Designing an antibody Fv against a clostridial transposon-transfer assisting protein

The target is the transposon-transfer assisting protein from Clostridia: MDKKFTVEESNLICIFAGESRTEVIKDISRALKHLEEDALIELSGKVLEKLNGMSDEEFARIDLTAAE

The starting antibody Fv, numbered sequentially along each chain: VH: EVQLQQSGPELVKPGASVKVSCKASGYGSDLYLIYWVKQSHGKSLEWIGYIFFYFSIASYNQKFKGKATLTVDKSSSTAFMHLNSLTSEDSAVYYCARSKRGLQQLMAYWGQGTSVTVSS VL: DIVLTQSPASLAVSLGQRATISCKASQSVTFGSKKFLNWYQQKPGQPPKLLIYAASNLDSAIPARFSGSGSGTDFTLNIHPVQEEDAATYYCQQYEGHPLTFGGGTKLEIK

Predicted starting complex, target first:
């Protein structure tokens, strides 16, 4: 699994801006329940798959500021 | 400093439409949510929906689907709420609010409100 | 929809005393350690102002005389000592589920 985020994926994570991988997973999962736009649903699913497939240490090393 | 400036009051007839604007000021990213909230006179607050400003994608309270449409214009840093087919029940003050960085789904910054009055 | 019931609907508190405002949810707004409840202050002619997020965290620049507590379905806002500028209507709001909902409000007067 590619553990780097695309620009769009990083921007989605930054909107939710949790400090931990687990917090971001939870917040995106809640928002996903109420999304109706297919593109954002697909993007959220890809982000959740990547977050679930990495460790907390791997997440902490990712530079989310570059997504801007 | 984050500031939200809303458009001025609207006095309209039943059946008309209005478009309320909410201009965000300040530098930095557009990675936030814009919330819209209705407050009828002497009543509590109702969430209408929010829009992901960066993605230009909205999520609605089911109660307001078909009544409200949320859009953004990134070039002017402005969010819009369009209300159609107005009736007296739509008379209210309408607020926009913005999330704070790192605290999603938190209505941290509020516009001054836009009064919409639907006269019979 | 998650219904938030505030009590009392209004109260009058002497300057310097304690005001206690209750918010009860129709179902839990706590998941794990997260508490999805905010408190707002609204003065006449003004927008709501965020006071407390996640049940107990003060927003920036909010005085320490405001405090929040609770979990599950029962939450409390305390103001102590009450000052004249605290006369306002207070709303709780949940964000555990959609739609986001607000309590009916509690009007605080200083007697």

All structures and effects described here come from a predictive model, not from measurement, and real binding may differ.

Does heavy-chain L31→V + F52→Y + I57→R make a better binder than the starting design?

Prediction: No, a far poorer one, so the starting design remains the working design. Originally, L31 in CDR-H1 rests against target N11 and I15. In CDR-H2, F52 meets target I15, F16, L35 and L40, while I57 meets target E37 and L40. The variant cannot be placed reliably. A hydroxyl or a charge may suit this oily surface badly, but the mutations cannot be judged separately.

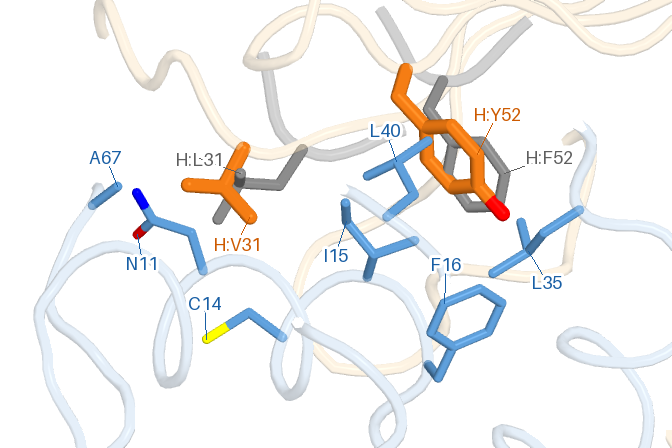
Heavy-chain F52→Y and L31→V near target N11, I15, F16, L35 and L40, with old side chains gray, new ones orange and target residues blue. These views use one predicted model apiece and draw its polar contacts as dashes; some don't hold up in repeat predictions, and the text doesn't count them.

What does heavy-chain L33→Y + light-chain H98→N do to binding?

Prediction: Greatly reduced binding, and the pair is dropped. Heavy-chain L33 lies against target I15, and light-chain H98 in CDR-L3 against target H34. Tyrosine may be too bulky beside I15, though with no dependable model of the complex this is a guess.

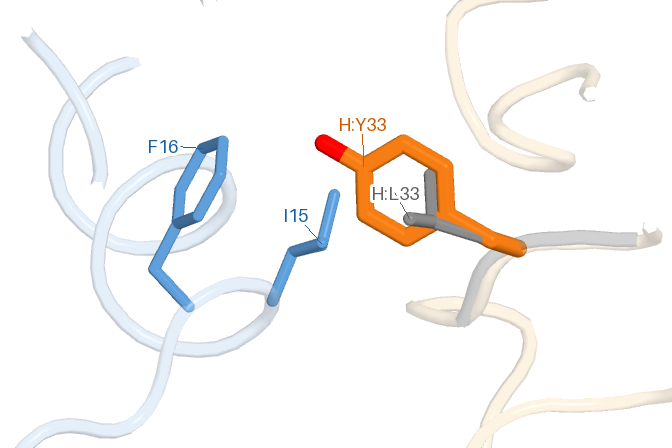
Heavy-chain L33→Y near target I15 and F16, with the variant overlaid on the earlier design's pose.

True or false: heavy-chain L33→R + F55→V + I57→L would cost some binding.

Prediction: True, much is expected to be lost, and the working design stands. F55 in CDR-H2 normally covers target E8, L12, I15, L40 and L43. Valine could cover less of this, and arginine brings a charge toward target I15. Either might hurt, but no trustworthy arrangement emerges to show which.

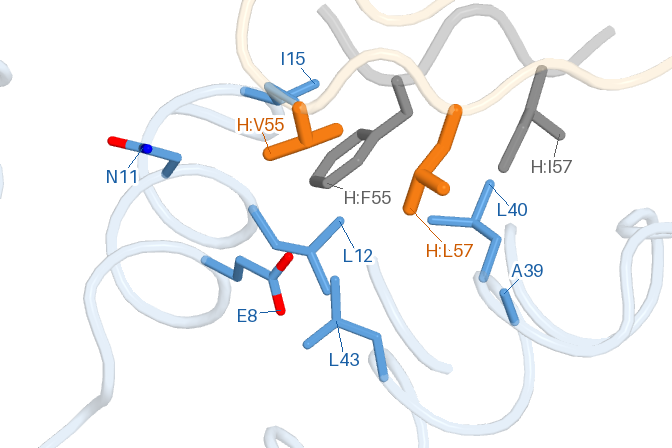
Heavy-chain F55→V and I57→L near target L12, I15, L40 and L43.

Does heavy-chain L33→I + light-chain E96→D + G97→E strengthen, weaken or preserve binding?

Prediction: Strengthens it, by this estimate, and this becomes the working design. Heavy-chain I33 keeps the contact with target I15. In CDR-L3, where E96 made a backbone hydrogen bond to target R30, D96 forms a salt bridge with it. E97 pairs with target K33, where glycine had no lasting contact. Matching acids to this basic helix plausibly helps, although the credit belongs to the set.

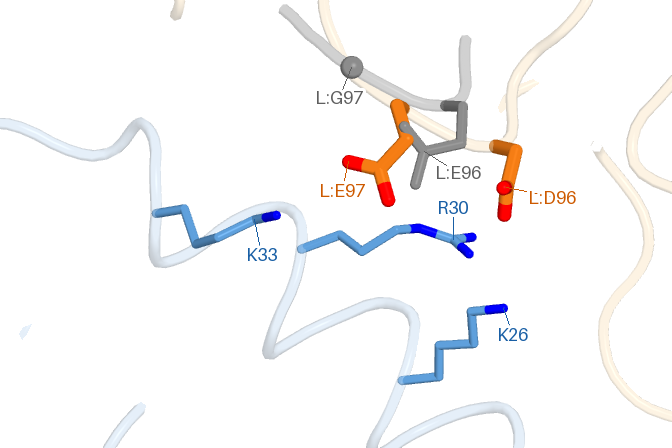
Light-chain E96→D and G97→E near target R30 and K33.

Is light-chain G32→L a help, a hindrance or neither?

Prediction: A help, and it is carried forward. Glycine at this CDR-L1 position had no stable contact, whereas leucine lies along target K26 and makes a backbone hydrogen bond to it. Light-chain F31 also gains contact with target S29 and R30, and light-chain E97 pairs with R30. Leucine may both cover the lysine's hydrocarbon stem and steady the loop.

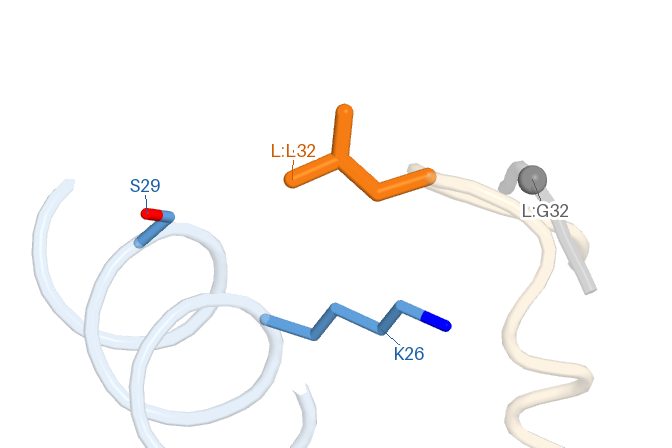
Light-chain G32→L near target K26 and S29, with the old binder overlaid on the new pose.

After heavy-chain I57→V, how well does the antibody bind?

Prediction: Probably about as well as before, so I57 stays. Valine still reaches target E37 and L40, suggesting that isoleucine's extra carbon matters little. The salt bridge from light-chain E97 to target R30 disappears without evident cost.

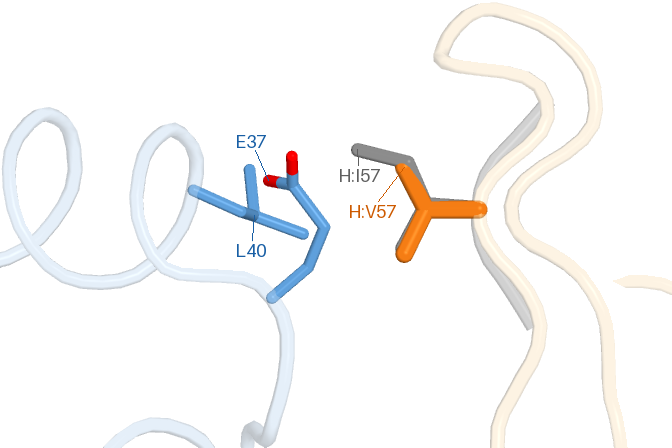
Heavy-chain I57→V near target E37 and L40.

Does heavy-chain Y32→Q + F55→I + R101→H improve on the working design?

Prediction: No, it is much poorer and is set aside. Y32 only brushes target I15, but F55 covers target L12, I15, L40 and L43, and R101 in CDR-H3 contacts target C14 and A66. The variant finds no convincing placement. Losing the F55 ring is a plausible cause, though not an isolated one.

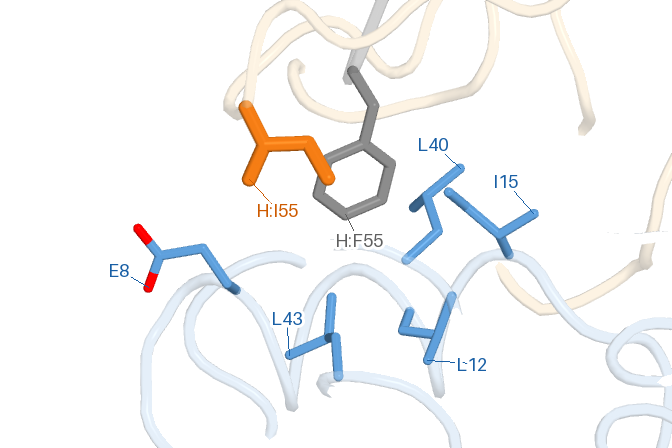
Heavy-chain F55→I near target L12, I15, L40 and L43.

What is the consequence of heavy-chain Y54→I?

Prediction: Reduced binding, so Y54 is kept. This CDR-H2 tyrosine both rests on and hydrogen-bonds to target E8 and N11, whereas isoleucine only grazes N11 and I15. Heavy-chain L31 also loses target I15, and heavy-chain Q104 loses target F16, despite a new bond from heavy-chain S29 to the target A67 backbone. The site seems to need tyrosine's reach and polar tip.

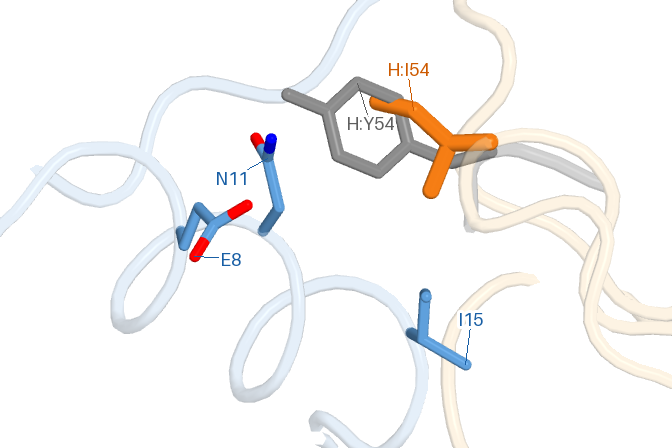
Heavy-chain Y54→I near target E8, N11 and I15.

True or false: light-chain F36→Y + Y95→E would cost some binding.

Prediction: False, binding is expected to improve, and both join the working design. Y36 keeps phenylalanine's contact with target R30 and adds hydrogen bonds to target D27 and the K26 backbone. In CDR-L3, E95 makes a backbone hydrogen bond to R30, which Y95 scarcely reached, while light-chain D96 shifts from R30 to target K33. Adding a hydroxyl while keeping the ring suits this polar surface, but neither mutation is tested alone.

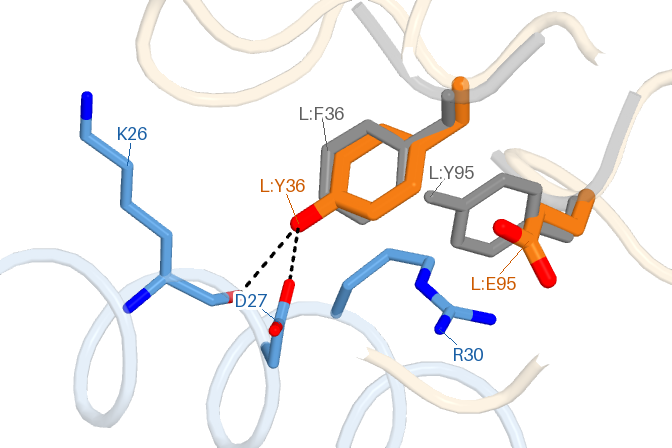
Light-chain F36→Y and Y95→E near target K26, D27 and R30.

Would light-chain F31→V strengthen, weaken or preserve binding?

Prediction: Weaken it, by this estimate, so F31 remains. Its ring in CDR-L1 spans target S29, R30 and K33, while valine only skims R30. Light-chain Y36 loses its hydrogen bonds, and light-chain K34 its salt bridge to target E23. The ring may therefore help seat its neighbours.

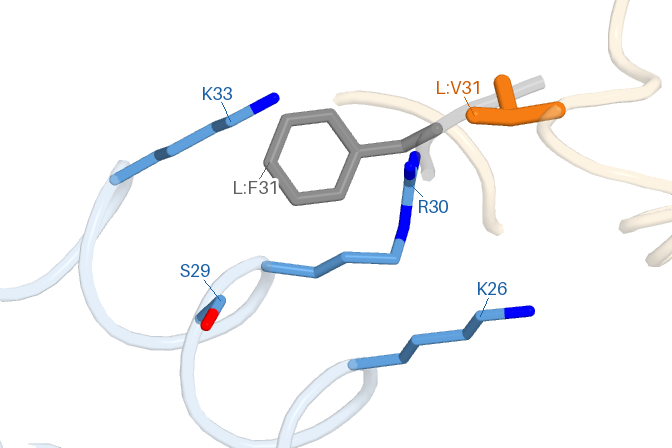
Light-chain F31→V near target S29, R30 and K33.

What is the verdict on light-chain H98→S: help, hindrance or neither?

Prediction: Neither, really, and H98 stays. Serine still contacts target H34. Heavy-chain S59 gains a bond to that residue's backbone, while heavy-chain S29 and R101 lose contacts with target A67 and L64, respectively. These shifts may roughly cancel.

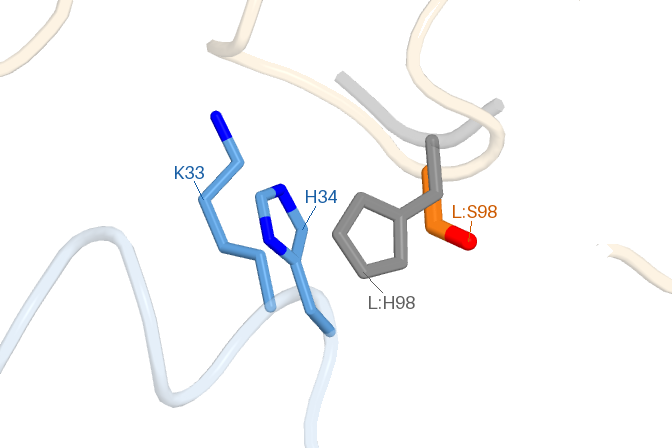
Light-chain H98→S near target K33 and H34.

How well does the antibody bind after heavy-chain L103→G?

Prediction: Probably much as before, and the working design is unchanged. This CDR-H3 leucine hardly meets target F16 and A17, and glycine stays just as marginal, so there is apparently little to lose.

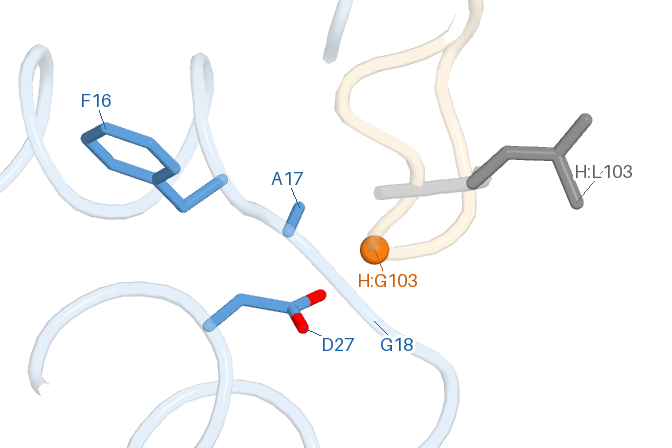
Heavy-chain L103→G near target F16, A17 and G18.

Does heavy-chain S29→R + Y54→V + light-chain D96→H give a better binder?

Prediction: No, a poorer one, which is not kept. Heavy-chain R29 retains contact with target A67 and adds a hydrogen bond to target N11, but V54 lacks tyrosine's bonds to target E8 and N11. Light-chain H96 keeps only a backbone bond to target H34, and both it and light-chain E97 lack the former salt bridges to target K33. Losses on either chain could be responsible.

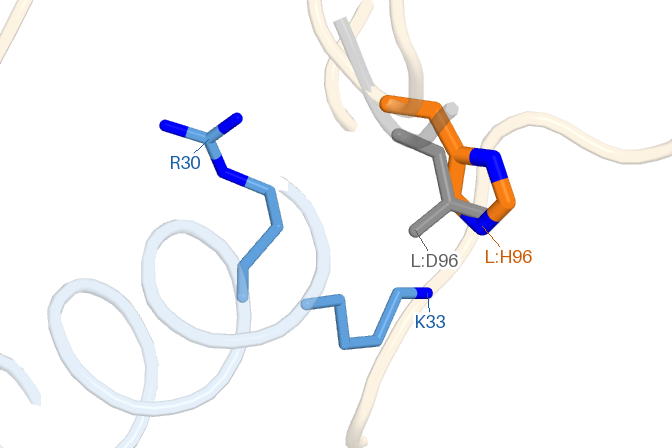
Light-chain D96→H near target R30 and K33.

How would you sum up the effect of light-chain F31→I?

Prediction: Reduced binding, so F31 is retained. Isoleucine gives up target S29, R30 and K33 for a glancing contact with K26, and light-chain Y36 again loses its hydrogen bonds. Being hydrophobic is apparently not enough here, and the broad, flat ring seems to matter.

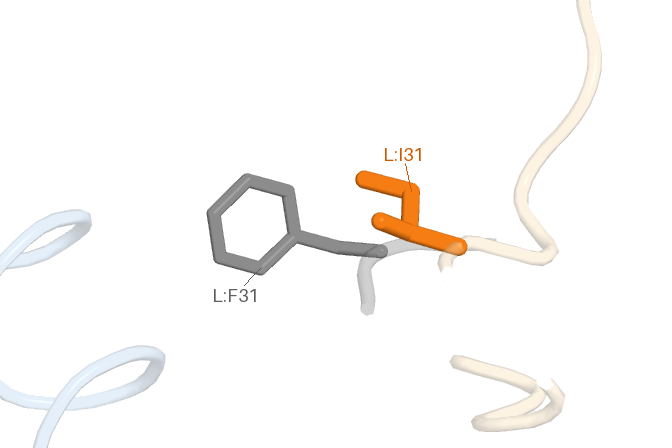
Light-chain F31→I, with the old binder overlaid on the new pose and no target residue close enough to draw.

True or false: light-chain F31→V + H98→S would cost some binding.

Prediction: True, a great deal is expected to go, and the pair is rejected. S98 still meets target H34, but V31 has no lasting contact. Backbone bonds also vanish between heavy-chain G102 and target A17, and from light-chain Y36 to target K26. H98→S, neutral alone, may be less tolerable once the F31 ring is gone.

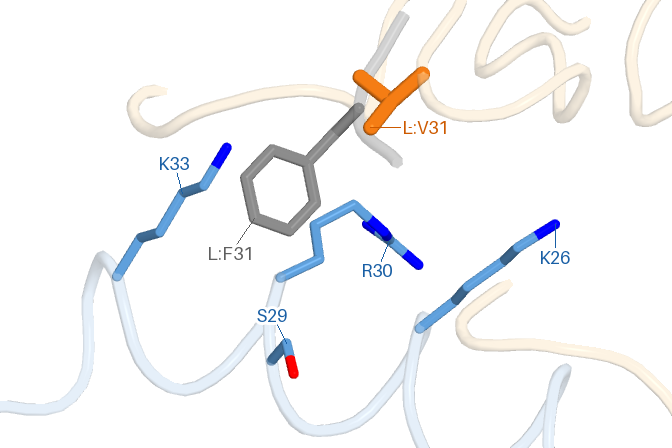
Light-chain F31→V near target S29, R30 and K33.

Is binding strengthened, weakened or preserved by heavy-chain Y54→N + I57→V + light-chain L32→K?

Prediction: Greatly weakened, by this estimate, so the working design stands. Heavy-chain V57 keeps its contacts, as it did alone. Heavy-chain N54 is polar but seems too short to reproduce tyrosine's bonds to target E8 and N11. Light-chain K32 loses target K26, perhaps through like-charge repulsion, and light-chain F31 slips off target S29 and R30.

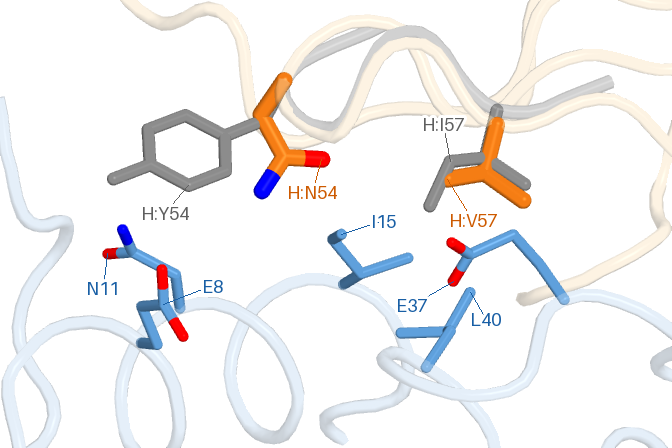
Heavy-chain I57→V and Y54→N near target E8, N11, E37 and L40.

Does heavy-chain Y32→K + light-chain S33→D + E97→D help, hinder or do neither?

Prediction: It hinders, and is not adopted. Heavy-chain position 32 stays marginal beside target I15, and light-chain D33 loses serine's faint contact with target K26. The shorter light-chain D97 hydrogen-bonds to target H34 but no longer pairs with target K33. That loss may outweigh new bonds from heavy-chain R98 and R101 to target E68, though the mutations are not separated.

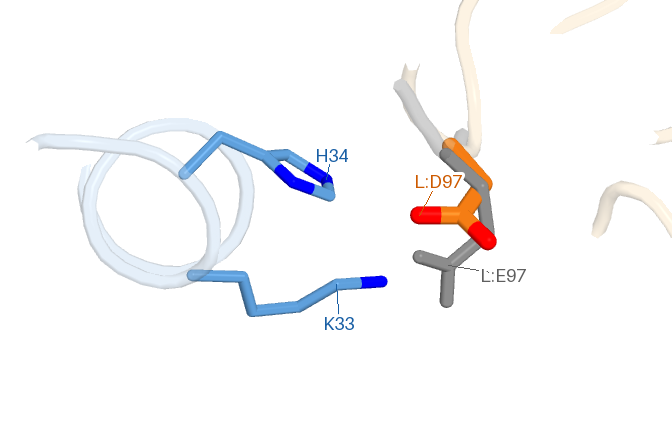
Light-chain E97→D near target K33 and H34.

After heavy-chain L31→F + F55→G + L103→Q, how well does the antibody bind?

Prediction: Probably far less well, and these are discarded. L31 normally fits against target N11, C14 and I15, where phenylalanine might crowd. Glycine strips away the F55 ring that covers target L12, I15, L40 and L43, while L103 is peripheral. No reliable complex emerges, so the cause stays uncertain.

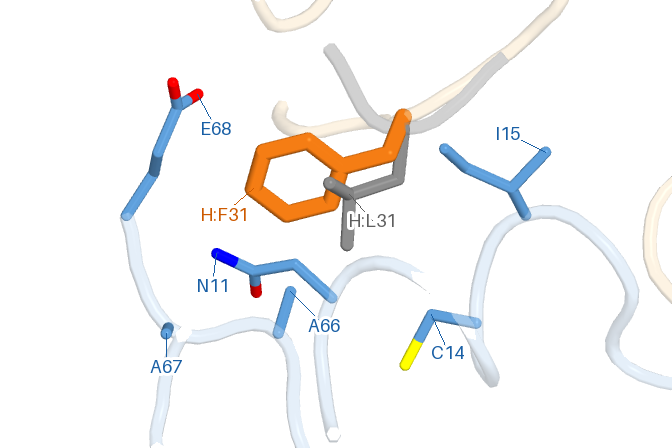
Heavy-chain L31→F near target N11, C14 and I15.

The best design overall carries heavy-chain L33→I and light-chain G32→L + F36→Y + Y95→E + E96→D + G97→E. It is predicted to bind far better than the start, with moderate confidence in the modelled interface.

Its sequence is: VH: EVQLQQSGPELVKPGASVKVSCKASGYGSDLYIIYWVKQSHGKSLEWIGYIFFYFSIASYNQKFKGKATLTVDKSSSTAFMHLNSLTSEDSAVYYCARSKRGLQQLMAYWGQGTSVTVSS VL: DIVLTQSPASLAVSLGQRATISCKASQSVTFLSKKYLNWYQQKPGQPPKLLIYAASNLDSAIPARFSGSGSGTDFTLNIHPVQEEDAATYYCQQEDEHPLTFGGGTKLEIK

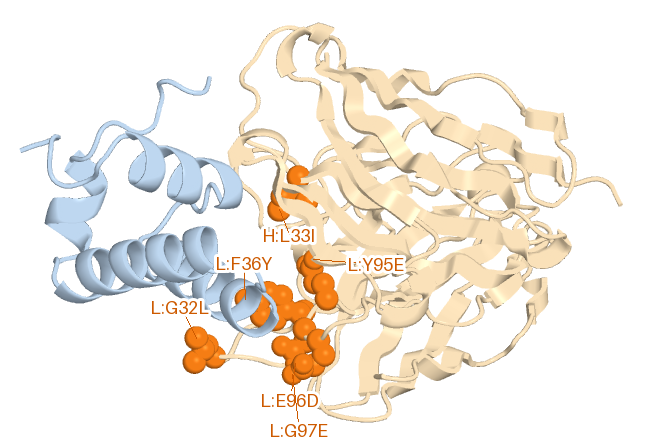
The final complex, with the target pale blue, the binder pale orange and side chains that differ from the start as orange spheres.

What does this target want? Over its hydrophobic patch of L12, I15, F16, L35, L40 and L43, the predictions favor heavy-chain F52 and F55, flanked by aliphatic residues at 31, 33 and 57. Heavy-chain Y54 supplies a long side chain with a polar tip for target E8 and N11. Along the target helix bearing K26, D27, R30 and K33, they favor light-chain F31, L32 and Y36, with K34 facing target E23 and D27 and acids at light-chain 95 to 97.

Heavy-chain I57 and L103 and light-chain H98 each tolerate the smaller residue tried, when changed alone. The predictions argue against swapping heavy-chain Y54 or light-chain F31 for smaller, nonaromatic residues. More tentatively, since the evidence comes from combined mutations, they disfavor shrinking heavy-chain F55, putting bulk or charge against the hydrophobic patch, placing a lysine beside target K26 and giving up the salt bridges to target K33.